Client: Which surface does the binder cover on this thioesterase from the Burkholderia cepacia complex?

Target sequence: MGFSLGKSSWTEIDDELIGEFASCVNGGAASNVESAAHVRGERMLHAQRSLIVSLMISALDELYLLEDTVDGVYYGIDNLRFLAQVPTHASVRATATLARLDAVQGAWQIVLECEMECDAITGSVMSAELLYRFSTLQQARLNTLALCSTS

Starting minibinder: MEEFLRAFAEFRRNPTPETMGRALDALEKALAAGYANHPEVLAFKREVFRTAELFDRTVRRRRGLPN

The predicted pose of the binder on its target:
């Protein structure tokens, strides 16, 4: 049984966003302006898929905030499905459900069931399960003290 | 899984949104076939999350959210 985290705000996929994403993938190679132009000049299905996946991950920051935590990291993507193409200049938003929460030694693991929707299309355009791990501040302090006390 | 290994190698050689997307399409198939914990699959997942972390700054700015 899952707990809904709600829906993100809409993000328009425009040329500026496409170009900025291309820079992130290329590791910030500032001397290669043509990489951004290349992405804008191509309406390739695959370039769109990488952008949409990255938008979904980023949108989760809008849906939940884990106070008093540290070392949070996404560590897995499962059950990834690409369901539809997104038209150029459409807007997308993510929805997420907290499907599972597990306590582990020194950390917590959560599974988020995520979907992307597009304002121009009925239904989801992409879905995935994202795996996130974090520690509480209290647990992180205990772990740090343990390392220091082995002197 | 052969398709994913080729696509990931192409992404490493030439990291662009297109090559990343081809690797993601192949990842979809690899996950369905049960290779979620293969070392090369894990390596690509790390690259996906690294890219999204960098991109998050841009997305947050456009939405007006604090860091």
């Amino acid at each position: 049984m899952g707990f809904s985290l709600g829906k993100s705000s809409w993000t328009e996929i425009d040329d500026e966003l496409i170009g900025e994403f291309a820079s992130c993938v290329n590791g910030g190679a500032a001397s290669n302006v043509e990489s951004a132009a290349h992405v804008r000049g191509e309406r390739m299905l695959h370039a769109q898929r990488s952008l949409i996946v990255s938008l979904m991950i980023s949108a989760l920051d809008e849906l939940y905030l884990l106070e008093d935590t540290v070392d949070g990291v996404y560590y897995g993507i499962d059950n990834l499905r690409f369901l539809a193409q997104v038209p150029t200049h459409a807007s997308v938003r993510a929805t997420a459900t907290l499907a599972r929460l597990d306590a582990v030694q020194g950390a917590w693991q959560i599974v988020l069931e995520c979907e992307m929707e597009c304002d121009a299309i009925t239904g989801s355009v992409m879905s995935a399960e994202l795996l996130y791990r974090f520690s509480t501040l209290q647990q992180a302090r205990l772990n740090t003290l343990a390392l220091c006390s082995t002197s | 899984m052969e398709e994913f290994l080729r696509a990931f190698a192409e992404f490493r050689r030439n990291p662009t949104p297109e090559t990343m997307g081809r690797a993601l399409d192949a990842l979809e198939k690899a996950l369905a076939a049960g290779y979620a914990n293969h070392p090369e699959v894990l390596a690509f997942k790390r690259e996906v999350f690294r890219t999204a972390e960098l991109f998050d700054r841009t997305v947050r700015r456009r939405r007006g959210l604090p860091n």

Consultant: It covers the target's helical face around F21, V25, S50 and I57, and the neighboring strand and loop from Y74 to F82. The binder's second and third helices supply most contacts. All structures and outcomes here are computed, not measured. Each variant is compared with the reference, the best design so far.

Client: Binder N37 has no lasting target contact, while T51 rests on target F21, C24 and V25. Would you keep N37D+T51I or drop it?

Consultant: Either way; predicted binding hardly shifts, so the reference stays. D37 remains unengaged, and I51 keeps target C24 and V25 but loses F21. The added hydrophobicity brings no evident benefit.

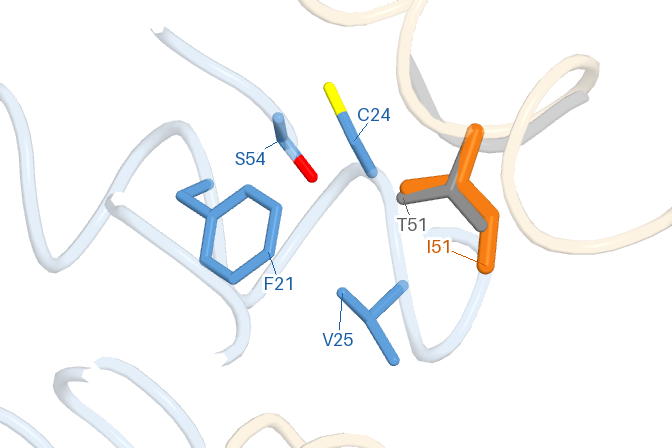
T51I beside target F21, C24 and V25, with the old side chain gray, the new one orange and target residues blue. Here and below, any dashes link polar atoms that lie close in one sampled model; the text follows the consensus of the predictions, so the two can differ.

Client: Binder A36 grazes target D78, and F55 lies among target L17, F21, C24, L51, S54 and L55. Gain, loss or no change from A36R+F55V?

Consultant: A predicted gain, and both mutations enter the reference. R36 still only grazes D78; V55 keeps just F21, C24 and S54. Elsewhere, binder D25 gains a hydrogen bond to target H46. The smaller valine may let the helices settle differently, but neither mutation is isolated.

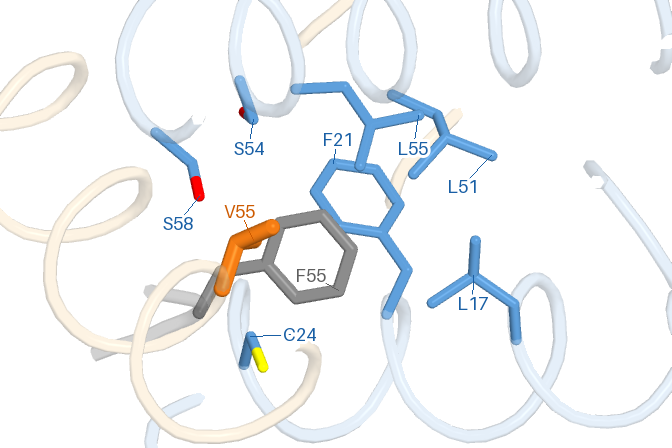
F55V with target L17, F21, C24, S54 and L55.

Client: Binder P17 touches target F21, A22, V25 and A47, and T51 is as before. Give a verdict on P17M+T51M: tighter, looser or the same?

Consultant: About the same in the model, so neither is adopted. M17 reaches target I18 and V39 but leaves V25, while M51 gives up C24. The longer side chains seem merely to trade contacts.

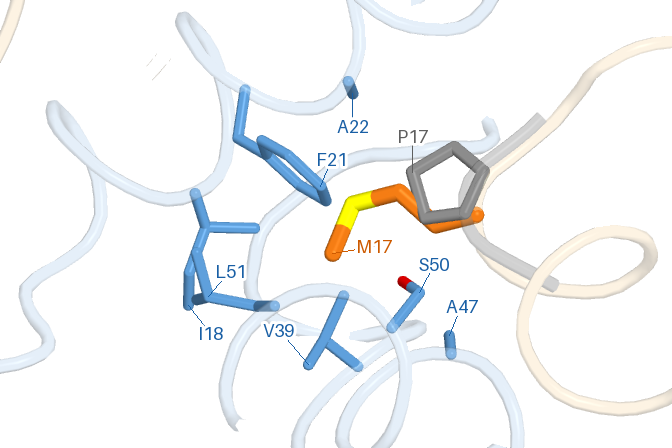
P17M with target I18, F21, A22, V39 and A47.

Client: Binder F49 lies against target I57, Y74, G76 and L130, and P17 occupies the F21 patch. Keep or drop P17S+F49K?

Consultant: Drop it; predicted binding suffers. S17 hydrogen-bonds to target E34 but loses A22 and V25, and K49 only brushes target V73. Lysine probably cannot replace a broad ring on this largely nonpolar surface, though serine may contribute.

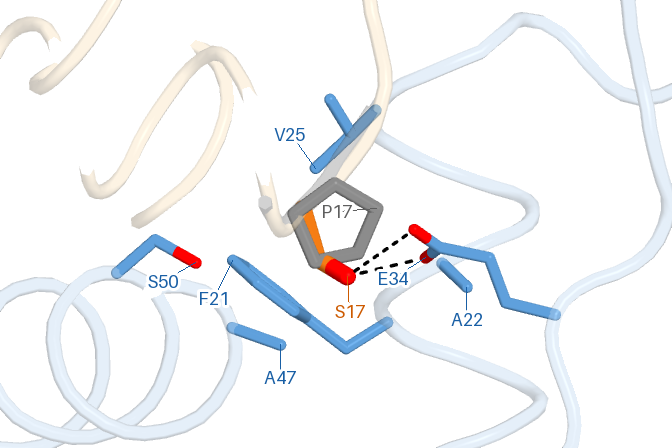
P17S with target F21, A22, V25, E34 and A47.

Client: Binder R22 leans on target H46, and F49 spans the I57 patch. Gain, loss or no change from R22F+F49V?

Consultant: A predicted loss. F22 still meets H46, but V49 touches only target Y75. Valine is hydrophobic yet probably too short to cover what the ring did.

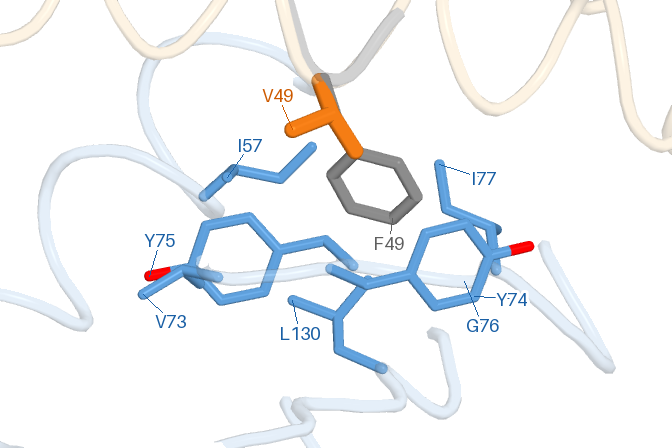
F49V with target I57, Y74, Y75, G76 and L130.

Client: Binder M20 touches target V25 and S50; V55 touches target F21, C24 and S54. Your verdict on M20Y+V55R?

Consultant: Looser, by prediction. Y20 adds F21, while R55 forms a salt bridge with target E20 but leaves F21 and S54. Binder T51 also loses F21. The ion pair may not repay the disturbed packing, and either mutation could be responsible.

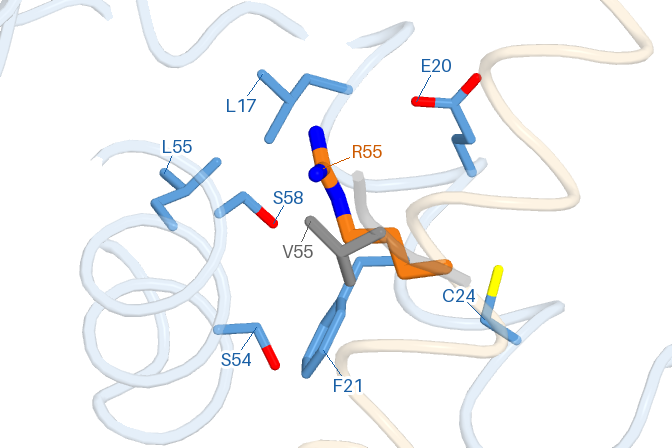
V55R with target E20, F21, C24 and S54.

Client: Binder D25 hydrogen-bonds to target H46 and pairs with target R49, while T58 touches target E20. Keep or drop D25E+T58R?

Consultant: Either way; modelled binding holds level, and the reference stands. The longer E25 preserves both bonds and reaches target F82. R58 meets target C24 instead of pairing with E20, and binder R62 loses its salt bridge to target E16. These changes may offset each other.

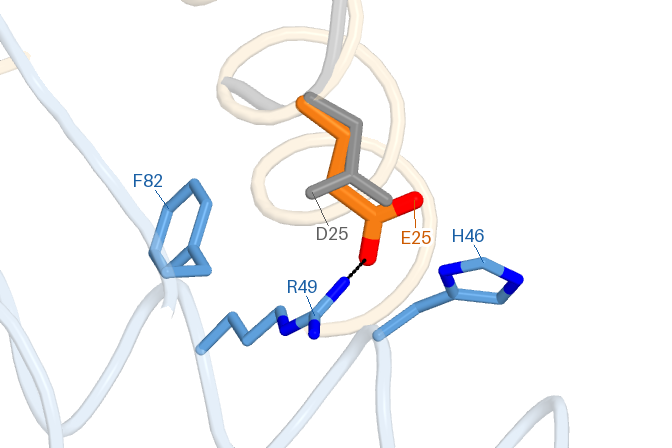
D25E with target H46, R49 and F82.

Client: With binder P17 by target F21 and F49 by target I57, is P17I+F49D a gain, a loss or no change?

Consultant: A computed loss. I17 retains proline's contacts, whereas D49 only skims I57. That points to position 49, where a short, charged side chain leaves the nonpolar patch uncovered.

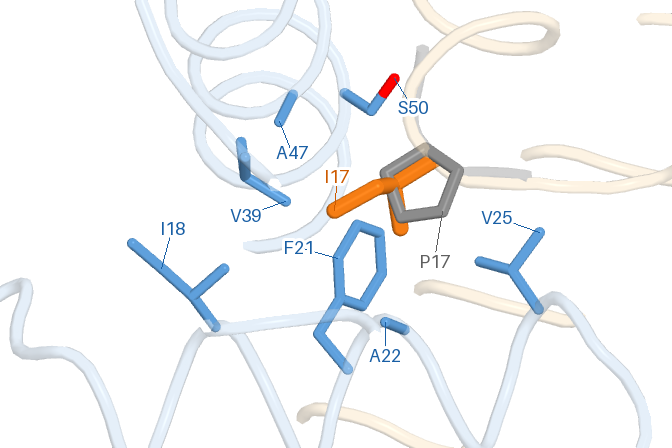
P17I with target F21, A22, V25, A47 and S50.

Client: Binder E18 forms a salt bridge with target R43. Binder D56 hydrogen-bonds to target S58, close to the like-charged target D61. Your verdict on E18Q+D56S?

Consultant: The same, as predicted, so it isn't carried forward. Q18 touches R43 without the salt bridge, and S56 hydrogen-bonds to D61. Losing an attraction may cancel relieving a repulsion, or both may matter little.

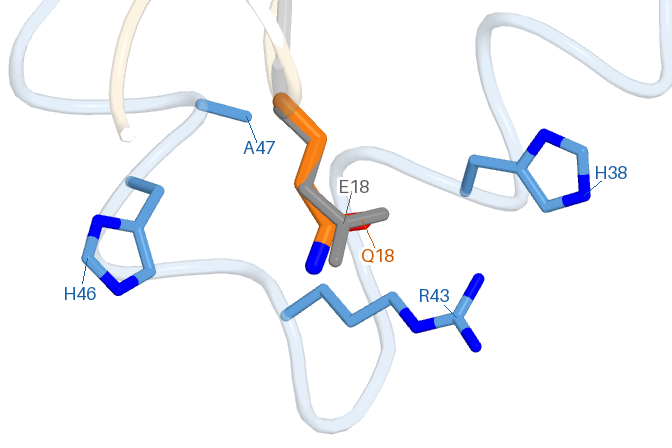
E18Q with target R43, H46 and A47.

Client: Binder E18 pairs with target R43, and F49 covers target I57 and the adjacent strand. Keep or drop E18D+F49Y?

Consultant: Either way; expected binding doesn't shift, and the reference is unchanged. D18 loses the salt bridge. Y49 contacts target I57, Y75, G76 and I77, and hydrogen-bonds to the G76 backbone. Set beside lysine, valine and aspartate, this suggests that an aromatic ring is what counts.

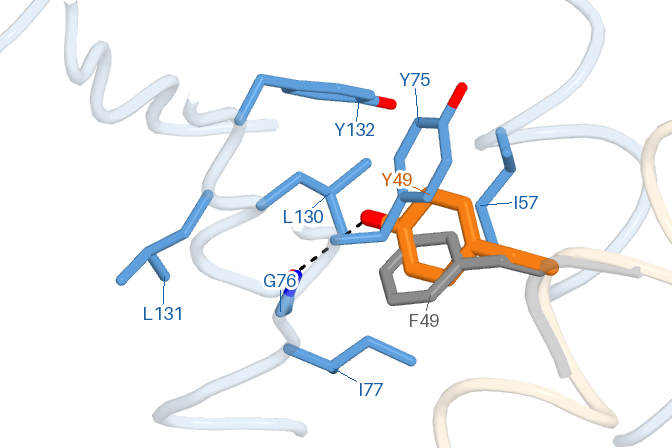
F49Y with target I57, Y75, G76 and I77.

Client: Binder F11 and M20 both touch target V25, and M20 also meets target S50. Gain, loss or no change from F11M+M20W?

Consultant: The model gives a loss. M11 disengages, W20 keeps only V25, and binder T51 loses target F21, C24 and V25. As with tyrosine, a ring at 20 may displace its neighbors, though losing F11 could also matter.

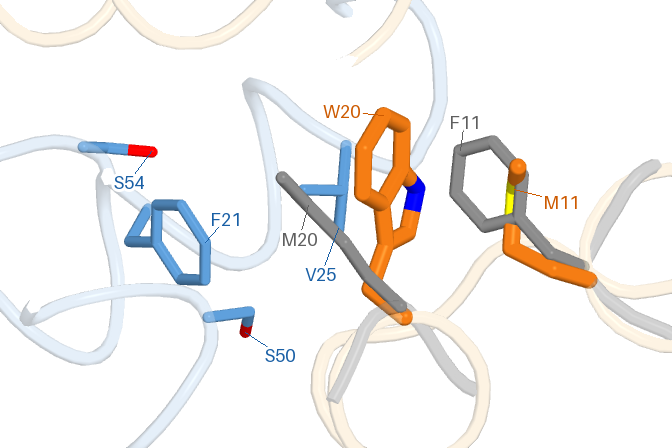
M20W and F11M with target F21, V25 and S50.

Client: Binder E28 touches target L80 and hydrogen-bonds to the target's F82 backbone. Binder R62 pairs with target D14 and E16 and touches L17. Your verdict on E28F+R62K?

Consultant: Looser in the prediction. F28 meets target I77 and L80, but its ring cannot make that hydrogen bond. K62 keeps only D14, perhaps because lysine lacks arginine's broad charged head. Either could explain the decline.

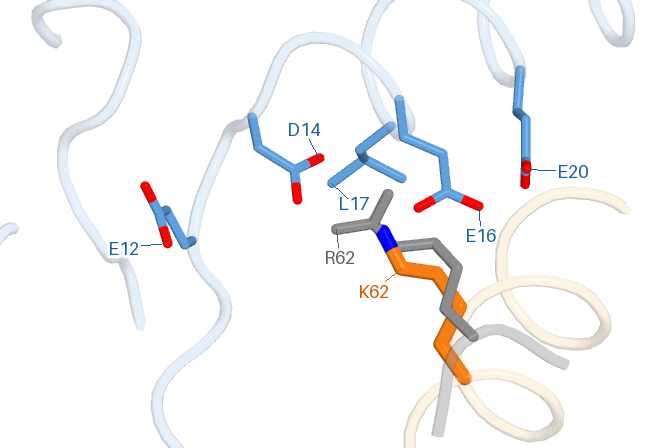
R62K with target D14, E16 and L17.

Client: Binder P15 rests on target N26, and L27 grazes target I77. Keep or drop P15A+L27I?

Consultant: Either way; computed binding is about level, so the reference stays. A15 brushes target V25 and N26, and I27 makes no lasting contact. Both positions look peripheral enough to tolerate modest swaps.

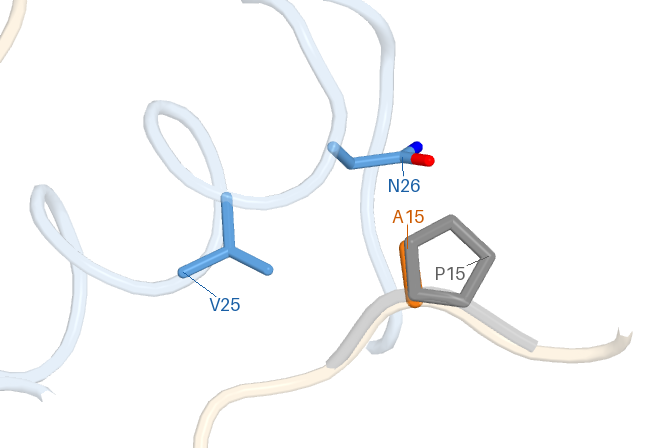
P15A with target V25 and N26.

Client: Binder L54 touches target C24, with L27 at the edge of target I77. Gain, loss or no change from L27E+L54F?

Consultant: A predicted loss. E27 still grazes I77, and F54 adds target E20, which hardly explains it. Elsewhere, binder P17 loses target V25 and binder L24 loses target F82, so the binder may sit less snugly.

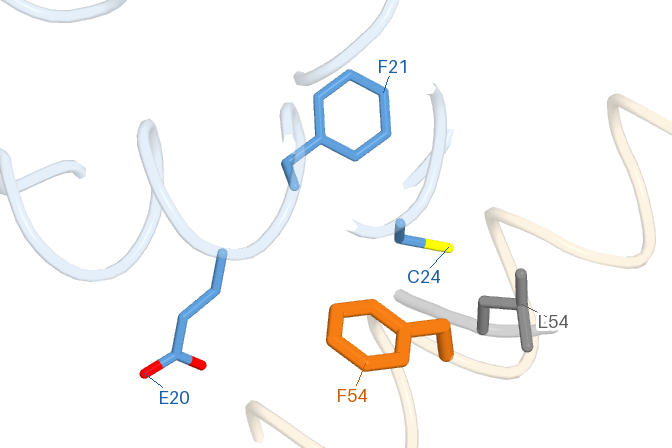
L54F with target E20, F21 and C24.

Client: Binder K45 touches target I77 and pairs with target D78, while D25 holds target H46 and R49. Your verdict on D25E+K45L?

Consultant: Tighter, the model predicts, and both join the reference. E25 again adds target F82. L45 gives up the salt bridge and lies against target G76 and I77, while binder L31 gains I77 and R36 closes on D78. Since D25E brought no gain alongside T58R, nonpolar contact from leucine is the likelier cause, though it isn't isolated.

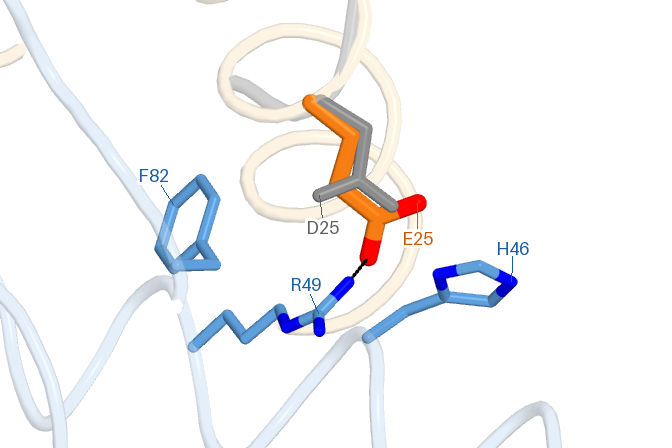
D25E with target H46, R49 and F82.

Client: Binder T16 skims target V25, and D56 still bonds to target S58 near the acidic D61. Keep or drop T16W+D56A?

Consultant: Keep it; predicted binding improves, making this the reference. W16 spreads over target A22 and N26. A56 touches S58 with no charge to repel D61, and binder V55 gains target L55 and S58. Both may help, although the level result with E18Q+D56S cautions against crediting charge removal alone.

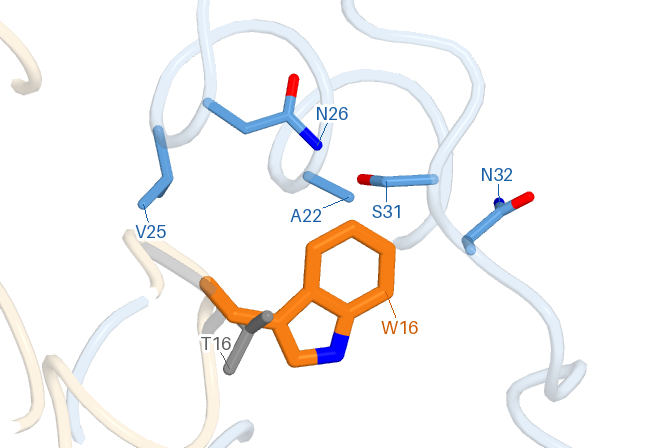
T16W with target A22, V25 and N26.

Client: Binder L24 sits against target S50, V53 and F82, and V48 lightly brushes target V53, I57 and I77. Gain, loss or no change from L24W+V48Y?

Consultant: A large predicted loss. W24 adds target I77 and L80, and Y48 hydrogen-bonds to the backbone of target S50 and S54. However, binder L31, R36 and F49 lose target D78, L131 and I77, respectively. Two big rings in the middle probably crowd the interface despite their own new contacts.

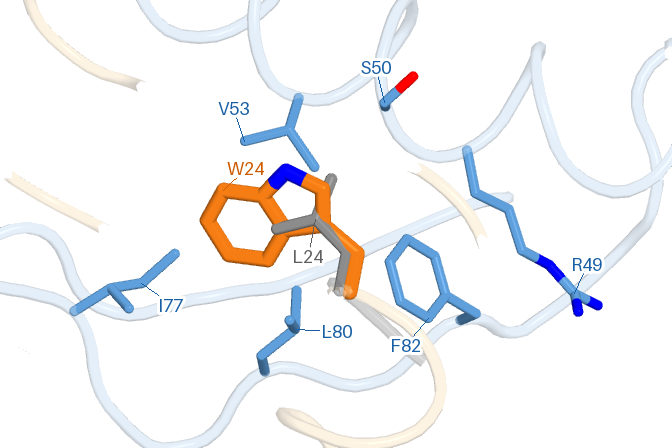
L24W with target S50, V53, I77, L80 and F82.

Client: Which design comes out best overall?

Consultant: The one carrying T16W+D25E+A36R+K45L+F55V+D56A. It is predicted to bind far better than the start, with a confidently modelled interface.

Final sequence: MEEFLRAFAEFRRNPWPETMGRALEALEKALAAGYRNHPEVLAFLREVFRTAELVARTVRRRRGLPN

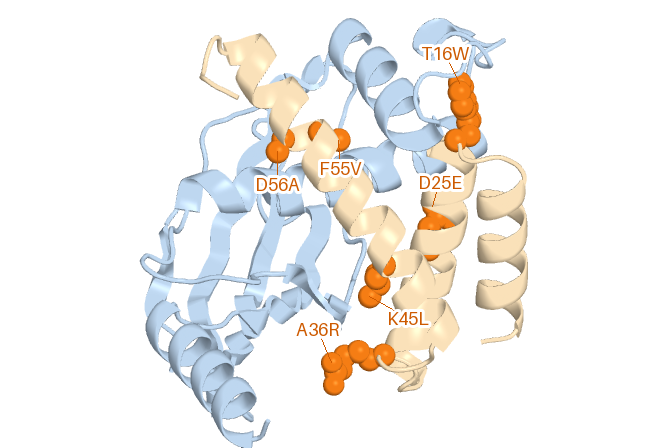
The final complex, with the target pale blue, the binder pale orange and side chains that differ from the start as orange spheres.

Client: What does this target want from a binder?

Consultant: The predictions favor an aromatic ring at binder 49, over target I57 and the strand around G76, with leucine at 45 beside target I77. On the helical face, they favor moderate, uncharged side chains: binder P17, M20, T51 and V55 around target F21 and V25, and L24 against target V53. Binder 16, at the rim, has room for tryptophan, and alanine suits 56, near target D61.

Around that core, they favor keeping acids at binder 25 and 28, for target R49 and the F82 backbone, and arginine at binder 62, for target D14 and E16. Binder R36, R60, R61 and R63 also end up paired with target acids.

They disfavor small or charged residues at binder 49, rings at 20, arginine at 55, and added bulk at 24 and 48 together. Because every variant pairs mutations, these preferences remain inferences, and extra contacts alone do not guarantee tighter predicted binding.